# A nanobody on the helices and strands of a GIY-YIG domain

The surface covered by this nanobody combines a helical patch of nonpolar and polar side chains with neighbouring strands, where glutamines offer hydrogen bonds. It belongs to a GIY-YIG domain-containing protein from Gammaproteobacteria. Every structure and outcome here is computed, and none is measured.

Target sequence: MTEPVIWQLYMVQTAAGALYTGITLDVIRRFRQHQQGTGAKALRGKGPLSLQYSSVVGSRAAASRLEYQVKQLTRGKKLQIIASQPASLADWLTQNG

Starting nanobody: DVQLVESGGGLVQPGGSLRLSCAASGFTSGILVMGWFRQAPGKEREFIGAIMWDSGSTFYAVSEKGRFTISRDNSKNTLYLQMNSLRPEDTAVYYCAALAQSRVTRVLERYWGQGTLVTVSS

Numbering runs sequentially along each chain, without an antibody scheme. At the start, binder Leu32, Val33, Phe59 and Leu99 cover target Leu79, Gln80, Ile82 and Ala83. The binder's framework sets Phe37 and Phe47 against target Ser84, while CDR3 reaches the strands.

All replacements are in the binder. Each mutant is built from and compared with the reference, meaning the best design so far.

## The CDR loops against helix and strand

Val33 rests on target Ala83, and Val107 grazes target Gln13, Ser50 and Gln52. How would you characterise the impact of Val33→Thr with Val107→Lys on the bound state?

Prediction: The bound state is destabilised, and no reliable pose emerges. A hydroxyl beside the alanine or a new charge near the strands could be responsible, but the pair does not separate them.

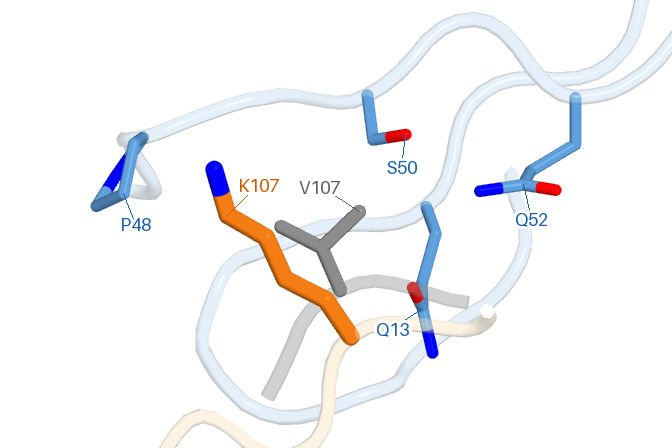
Val107→Lys near target Gln13, Ser50 and Gln52, with the old side chain gray, the new one orange and target residues blue. Throughout, dashed lines are the polar contacts of just the one model drawn; a bond that most other predictions lack is treated as absent in the text.

Leu108 lies against target Gln13, Gln52 and Leu79, and its backbone hydrogen-bonds to both glutamines. Val107 only brushes the strands. Would I regret ordering Val107→Ser with Leu108→Tyr?

Prediction: Not really; binding is about unchanged, and the reference stays. Ser107 makes little contact. Tyr108 reaches target Leu19 and Ile82 and hydrogen-bonds to Arg75, but loses the backbone bond to Gln52, so gains and losses may cancel.

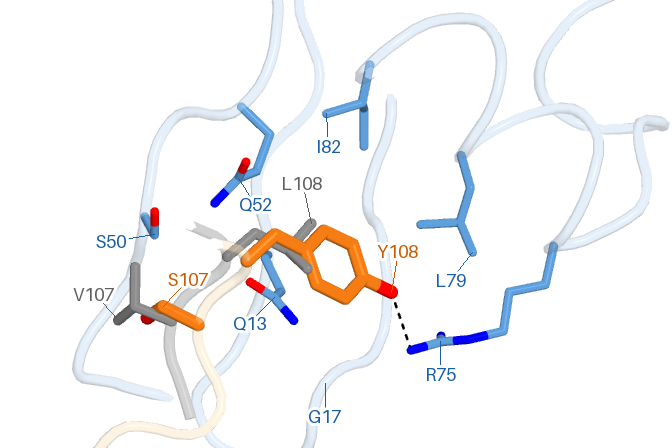
Leu108→Tyr and Val107→Ser among target Gln13, Ser50, Gln52, Arg75, Leu79 and Ile82.

Phe59 in CDR2 leans on target Gln80. What does Phe59→His do to the interaction?

Prediction: It loosens the interaction greatly, leaving no dependable pose. The smaller, more polar ring may give up packing without finding a hydrogen bond that repays the loss.

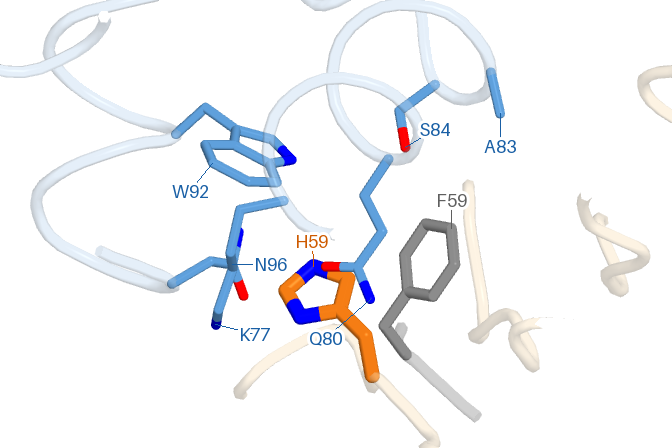
Phe59→His with target Gln80, Ser84, Trp92 and Asn96.

Met52 in CDR2 skims target Gly76, Leu79 and Gln80, while Glu109 in CDR3 has no lasting contact. What is the verdict on Met52→Asp with Glu109→Tyr: tighter, looser or the same?

Prediction: Much looser, with the binder's placement uncertain. Stripping water from a carboxylate beside the helix could be costly, although the tyrosine may also contribute.

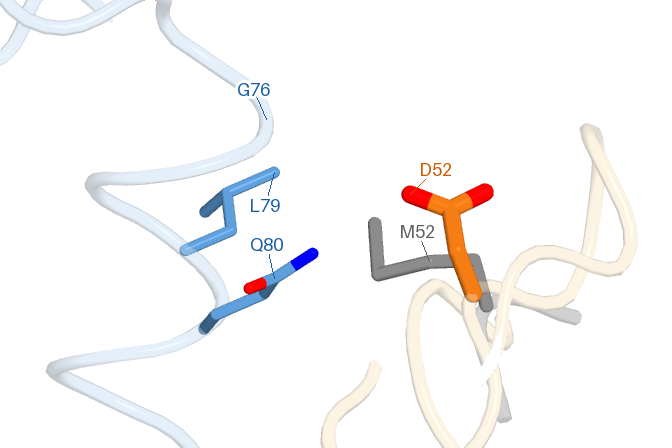
Met52→Asp beside target Gly76, Leu79 and Gln80.

## The CDR3 and CDR1 contacts

Arg106 lies against target Ala16 and hydrogen-bonds to its backbone, while Val107 lightly meets the strands. How do Arg106→Phe and Val107→Leu together affect the bound state?

Prediction: The bound state is stabilised, and both replacements enter the reference. The backbone of Phe106 bonds to target Gln13, and Leu107 grazes target Gln13, Thr14, Pro48 and Ser50. The loop may sit more favourably, though neither replacement can claim the gain alone.

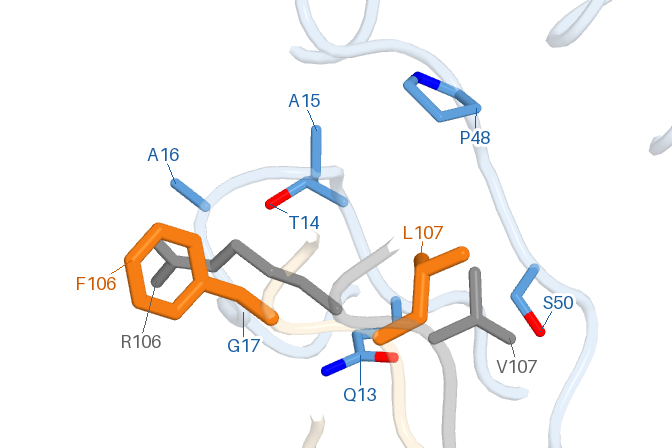
Arg106→Phe and Val107→Leu near target Gln13, Ala16, Pro48 and Ser50.

Val33 in CDR1 contacts target Ala83, and Phe106 makes its backbone bond to target Gln13. Is Val33→Trp with Phe106→Thr something I'd regret ordering?

Prediction: Probably; binding gets far worse, and no trustworthy pose remains. Tryptophan may be too large for the space valine fills. Threonine could in principle keep a backbone bond, which makes crowding the likelier explanation.

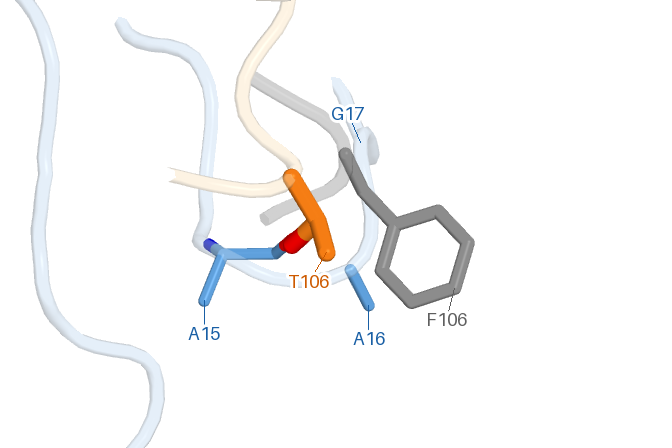
Phe106→Thr beside target Ala15, Ala16 and Gly17.

In the reference, Arg110 of CDR3 hydrogen-bonds to target Gln52 and the backbone of target Ile82. Can you say what Arg110→Met does to the interaction?

Prediction: It tightens the interaction, and Met110 is carried forward. Methionine only brushes target Ala83, but binder Leu99 gains contact with target Leu79. Arginine's bonds may not repay the cost of partly burying its charge, and removing it may let nearby side chains settle.

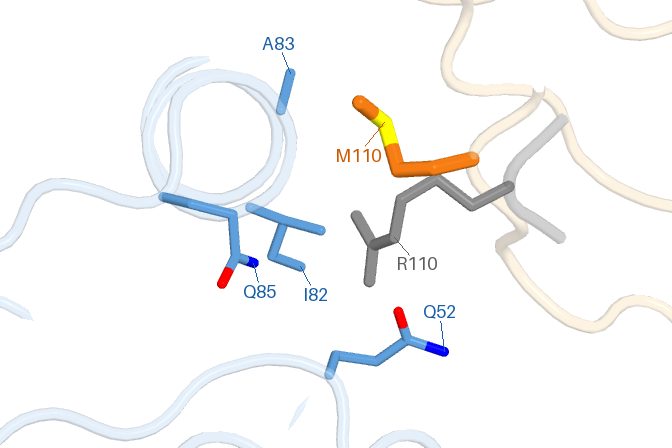
Arg110→Met with target Gln52, Ile82, Ala83 and Gln85.

Leu32 in CDR1 meets target Leu79, and the backbone of Phe106 bonds to target Gln13. Does Leu32→Arg with Phe106→Tyr give tighter, looser or the same binding?

Prediction: Much looser. Neither new residue holds a contact, and binder Met52, Val62 and Leu99 each lose packing, although Leu107 settles against target Pro48 and Ser50. Breaking a leucine pair with a charged side chain is a plausible cause, but it is not tested alone.

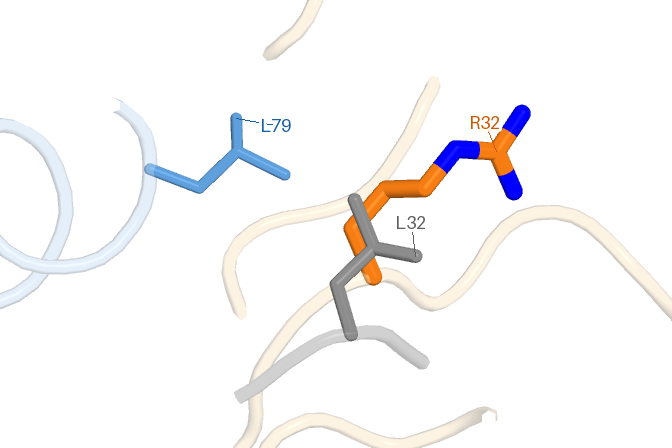
Leu32→Arg beside target Leu79.

## CDR2 and the strand-facing part of CDR3

Phe59 covers target Gln80, while Leu108 spans target Gln13, Gln52 and Leu79. How would you describe the effect of Phe59→Tyr with Leu108→Thr on the bound state?

Prediction: The bound state is strongly destabilised, and the binder cannot be placed reliably. Threonine may be too short to bridge strand and helix, or the tyrosine hydroxyl may fit poorly.

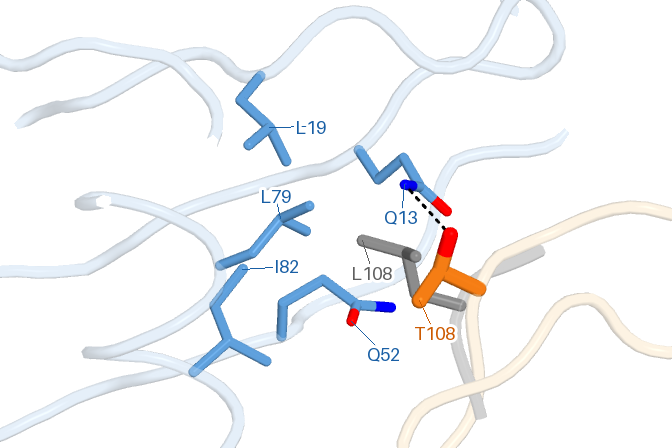
Leu108→Thr among target Gln13, Leu19, Gln52, Leu79 and Ile82.

The ring of Phe59 sits against target Gln80. Binding-wise, would I regret Phe59→Asn?

Prediction: Probably; binding gets much worse. Asn59 hydrogen-bonds to target Ser84 and touches Trp92, leaving Gln80. Binder Val33 gains target Leu79, while binder Val62 loses target Asp91. The new contacts apparently fail to make up for those surrendered.

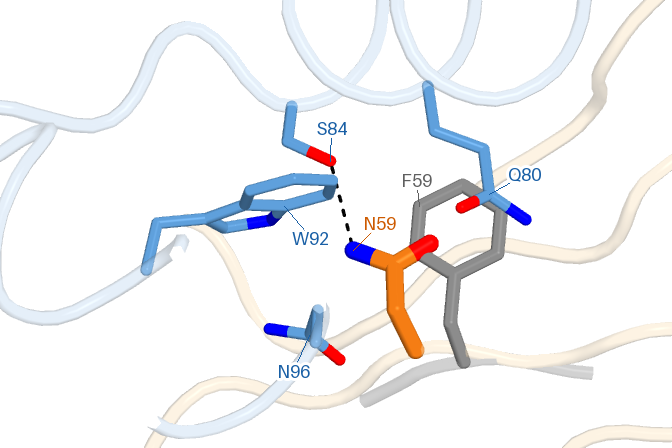
Phe59→Asn with target Gln80, Ser84, Trp92 and Asn96.

Leu107 skims target Gln13 and Ser50, and Leu108 fits against target Gln13, Gln52 and Leu79. What do Leu107→Thr and Leu108→Asn together do to the interaction?

Prediction: They loosen it greatly. Thr107 rests on target Ser50. Asn108 keeps the backbone bonds and adds a hydrogen bond to target Gln13, but stops packing against Gln52 and Leu79. This suggests that polar bonds cannot stand in for the leucine's nonpolar bulk, though Thr107 may share the blame.

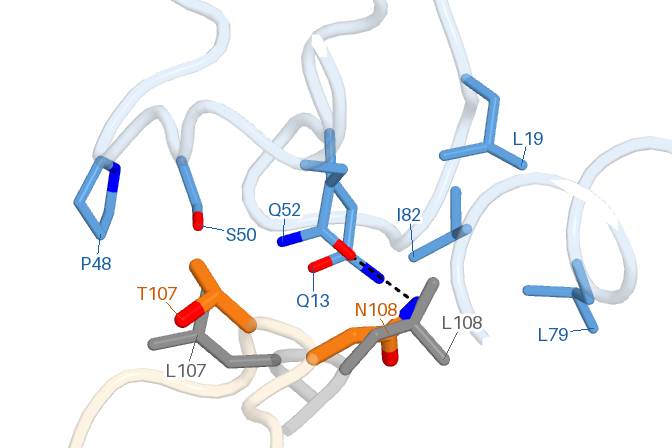
Leu108→Asn and Leu107→Thr near target Gln13, Ser50, Gln52 and Leu79.

Trp53 in CDR2 has no persistent target contact, and Leu107 just reaches target Gln13 and Ser50. What is your verdict on Trp53→Leu with Leu107→Val: tighter, looser or the same?

Prediction: Tighter, and this mutant becomes the reference. Leu53 also lacks a lasting contact, and the restored Val107 grazes target Gln13, Ser50 and Gln52. The contacts do not explain the gain.

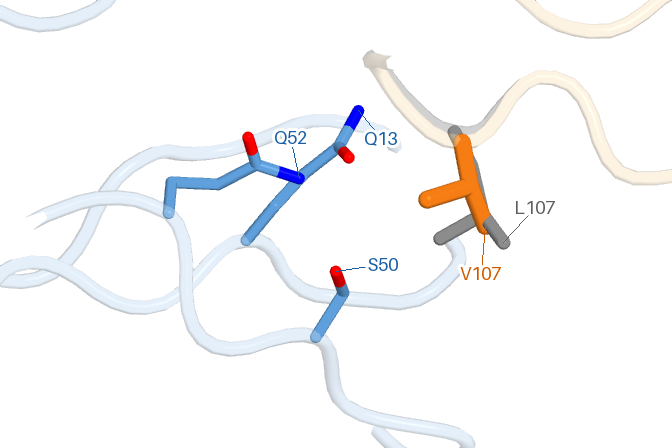
Leu107→Val beside target Gln13, Ser50 and Gln52.

Met52 now presses on target Gly76 and Gln80, sharing the glutamine with Phe59. What impact does Met52→Ile with Phe59→Thr have on the bound state?

Prediction: The bound state is strongly destabilised. Yet Ile52 keeps the same partners, Thr59 meets target Gln80 and Asn96, and binder Ser57 gains a backbone bond to that glutamine. These contacts offer no clear cause, though either β-branched side chain might strain CDR2.

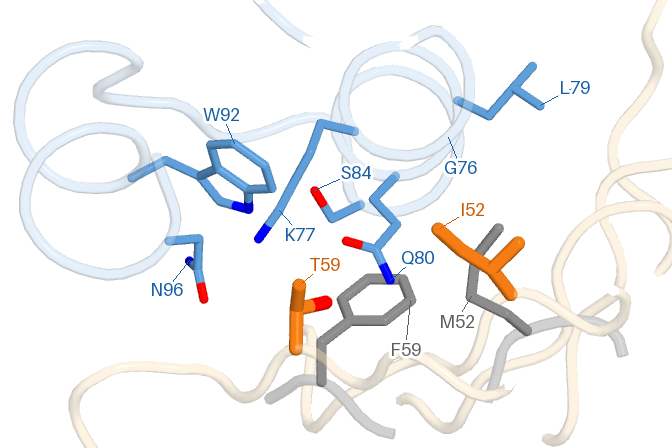
Met52→Ile and Phe59→Thr with target Gly76, Gln80 and Asn96.

Val107 makes only glancing contact with target Gln13, Ser50 and Gln52. Is Val107→His an order I'd regret?

Prediction: Not really; binding is essentially unchanged, and valine stays. His107 lies against target Pro48, Leu49 and Ser50 and bonds to the proline's backbone. Binder Met110 gains packing on target Ala83, but binder Leu108 loses target Leu79, which may offset the additions.

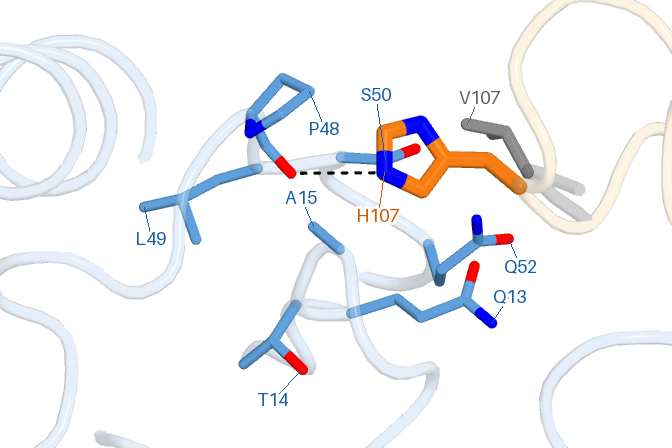
Val107→His near target Pro48, Leu49 and Ser50.

## Where the helical patch meets the strands

Leu32 and Leu108 both touch target Leu79, and Leu108 also engages target Gln13 and Gln52. What happens to the interaction with Leu32→Asn and Leu108→Val?

Prediction: It loosens sharply, and no convincing pose is found. Making one leucine polar and shortening the other may uncover target Leu79, though their separate shares are unknown.

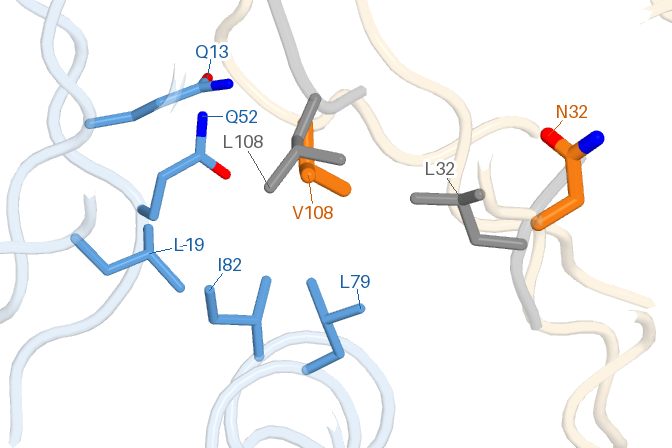
Leu108→Val and Leu32→Asn laid onto the reference pose, with target Gln13, Gln52, Leu79 and Ile82.

Phe59 rests on target Gln80, while Phe106 now only brushes target Gln13. Is binding tighter, looser or the same with Phe59→Ser and Phe106→Thr?

Prediction: About the same, so the reference stays. Ser59 hydrogen-bonds to target Gln80 and contacts Trp92 and Asn96. The backbones of binder Tyr60 and Thr106 bond to target Asn96 and Gln13, respectively. Serine may permit a close polar fit that substitutes for the ring, or Thr106 may offset a loss.

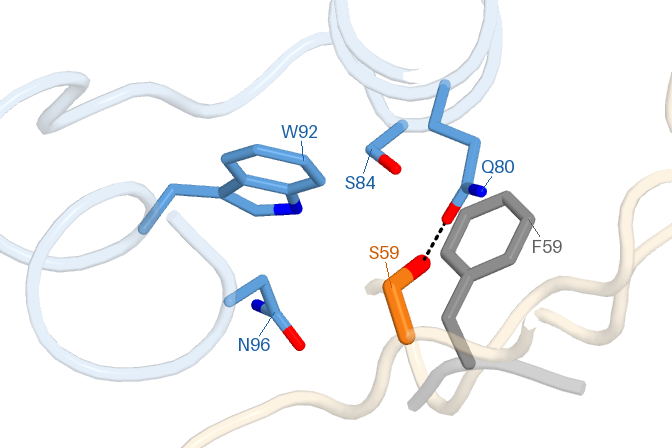
Phe59→Ser with target Gln80, Ser84, Trp92 and Asn96.

Leu99 in CDR3 nestles against target Ile82 and Ala83. How would you characterise the bound state after Leu99→Phe?

Prediction: It is greatly destabilised, with no reliable pose. Both side chains are hydrophobic, so the likely trouble is shape, with a broad, rigid ring crowding the helix.

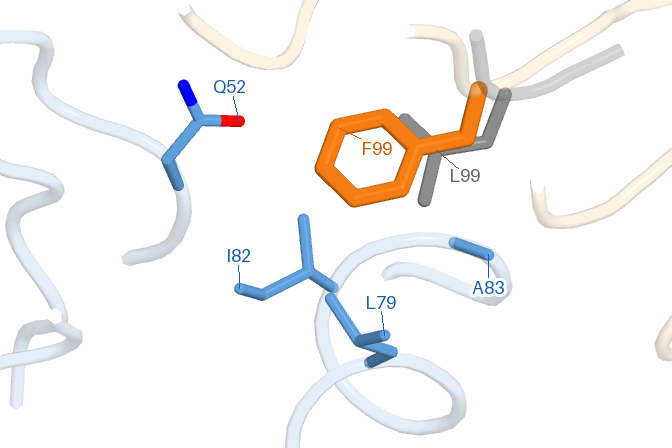
Leu99→Phe beside target Gln52, Leu79, Ile82 and Ala83.

Leu108 contacts target Gln13, Gln52 and Leu79, with backbone bonds to the glutamines. Would I regret ordering Leu108→Phe?

Prediction: Probably; binding gets worse. Phe108 keeps those contacts and adds target Leu19, so no lost partner accounts for the result. The ring may fit with some strain, and it lacks the hydroxyl that lets tyrosine bond to target Arg75.

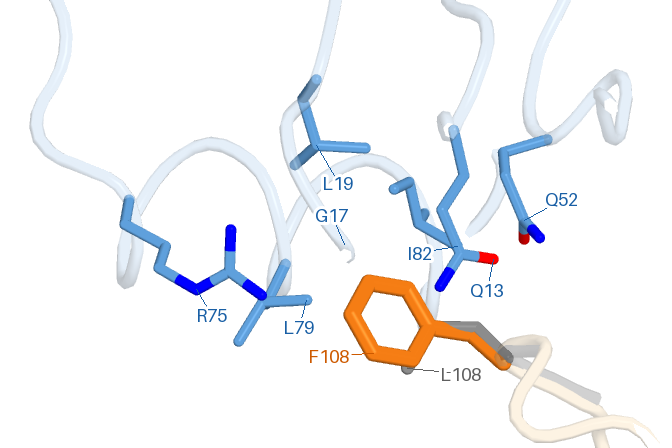
Leu108→Phe among target Gln13, Leu19, Gln52, Arg75 and Leu79.

Phe106 grazes target Gln13, and Val107 skims target Gln13, Ser50 and Gln52. What does Phe106→Asn with Val107→Gln do to the interaction?

Prediction: Nothing notable; the interaction holds and the reference is kept. Asn106 still brushes target Gln13, and Gln107 rests on target Ser50. Both positions are probably exposed enough to accept neutral polar groups.

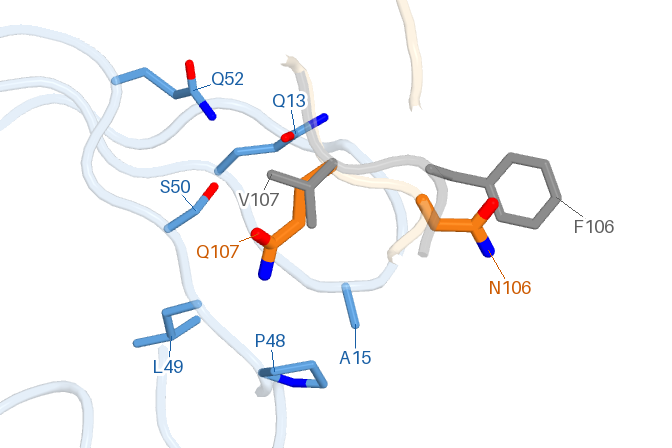
Val107→Gln and Phe106→Asn near target Gln13, Ser50 and Gln52.

## The interface as a whole

The best design carries Trp53→Leu, Arg106→Phe and Arg110→Met, and it is predicted to bind far better than the start, with a confidently modelled interface.

Final nanobody: DVQLVESGGGLVQPGGSLRLSCAASGFTSGILVMGWFRQAPGKEREFIGAIMLDSGSTFYAVSEKGRFTISRDNSKNTLYLQMNSLRPEDTAVYYCAALAQSRVTFVLEMYWGQGTLVTVSS

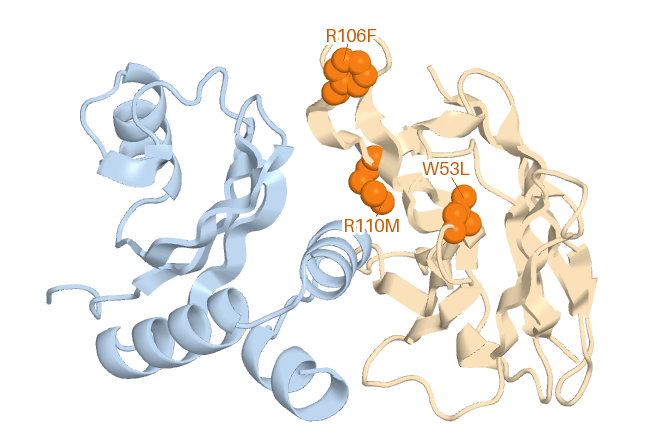
The final complex, with the target pale blue, the binder pale orange and side chains that differ from the start as orange spheres.

The predictions favour medium-sized aliphatic side chains over target Leu79, Ile82 and Ala83, supplied by binder Leu32, Val33, Leu99 and Leu108. Leu108 also ties this patch to the strands through backbone bonds to target Gln13 and Gln52. Phenylalanine is disfavoured at binder positions 99 and 108. The case against polar residues at 32, polar or bulky ones at 33 and shorter ones at 108 rests on paired replacements.

At target Gln80, the predictions favour keeping binder Met52 and Phe59. Histidine and asparagine at 59 are each costly, and serine is tolerated in its only test, alongside Thr106. Binder Phe37 and Phe47 on target Ser84, and binder Val62 on target Asp91 and Gln95, complete the interface but are never varied.

Binder positions 106 and 107 accept a range of neutral side chains, and methionine is preferred to arginine at 110. Overall, the predictions favour preserving a snug nonpolar fit on the helix and avoid trading it for extra bulk or hydrogen bonds.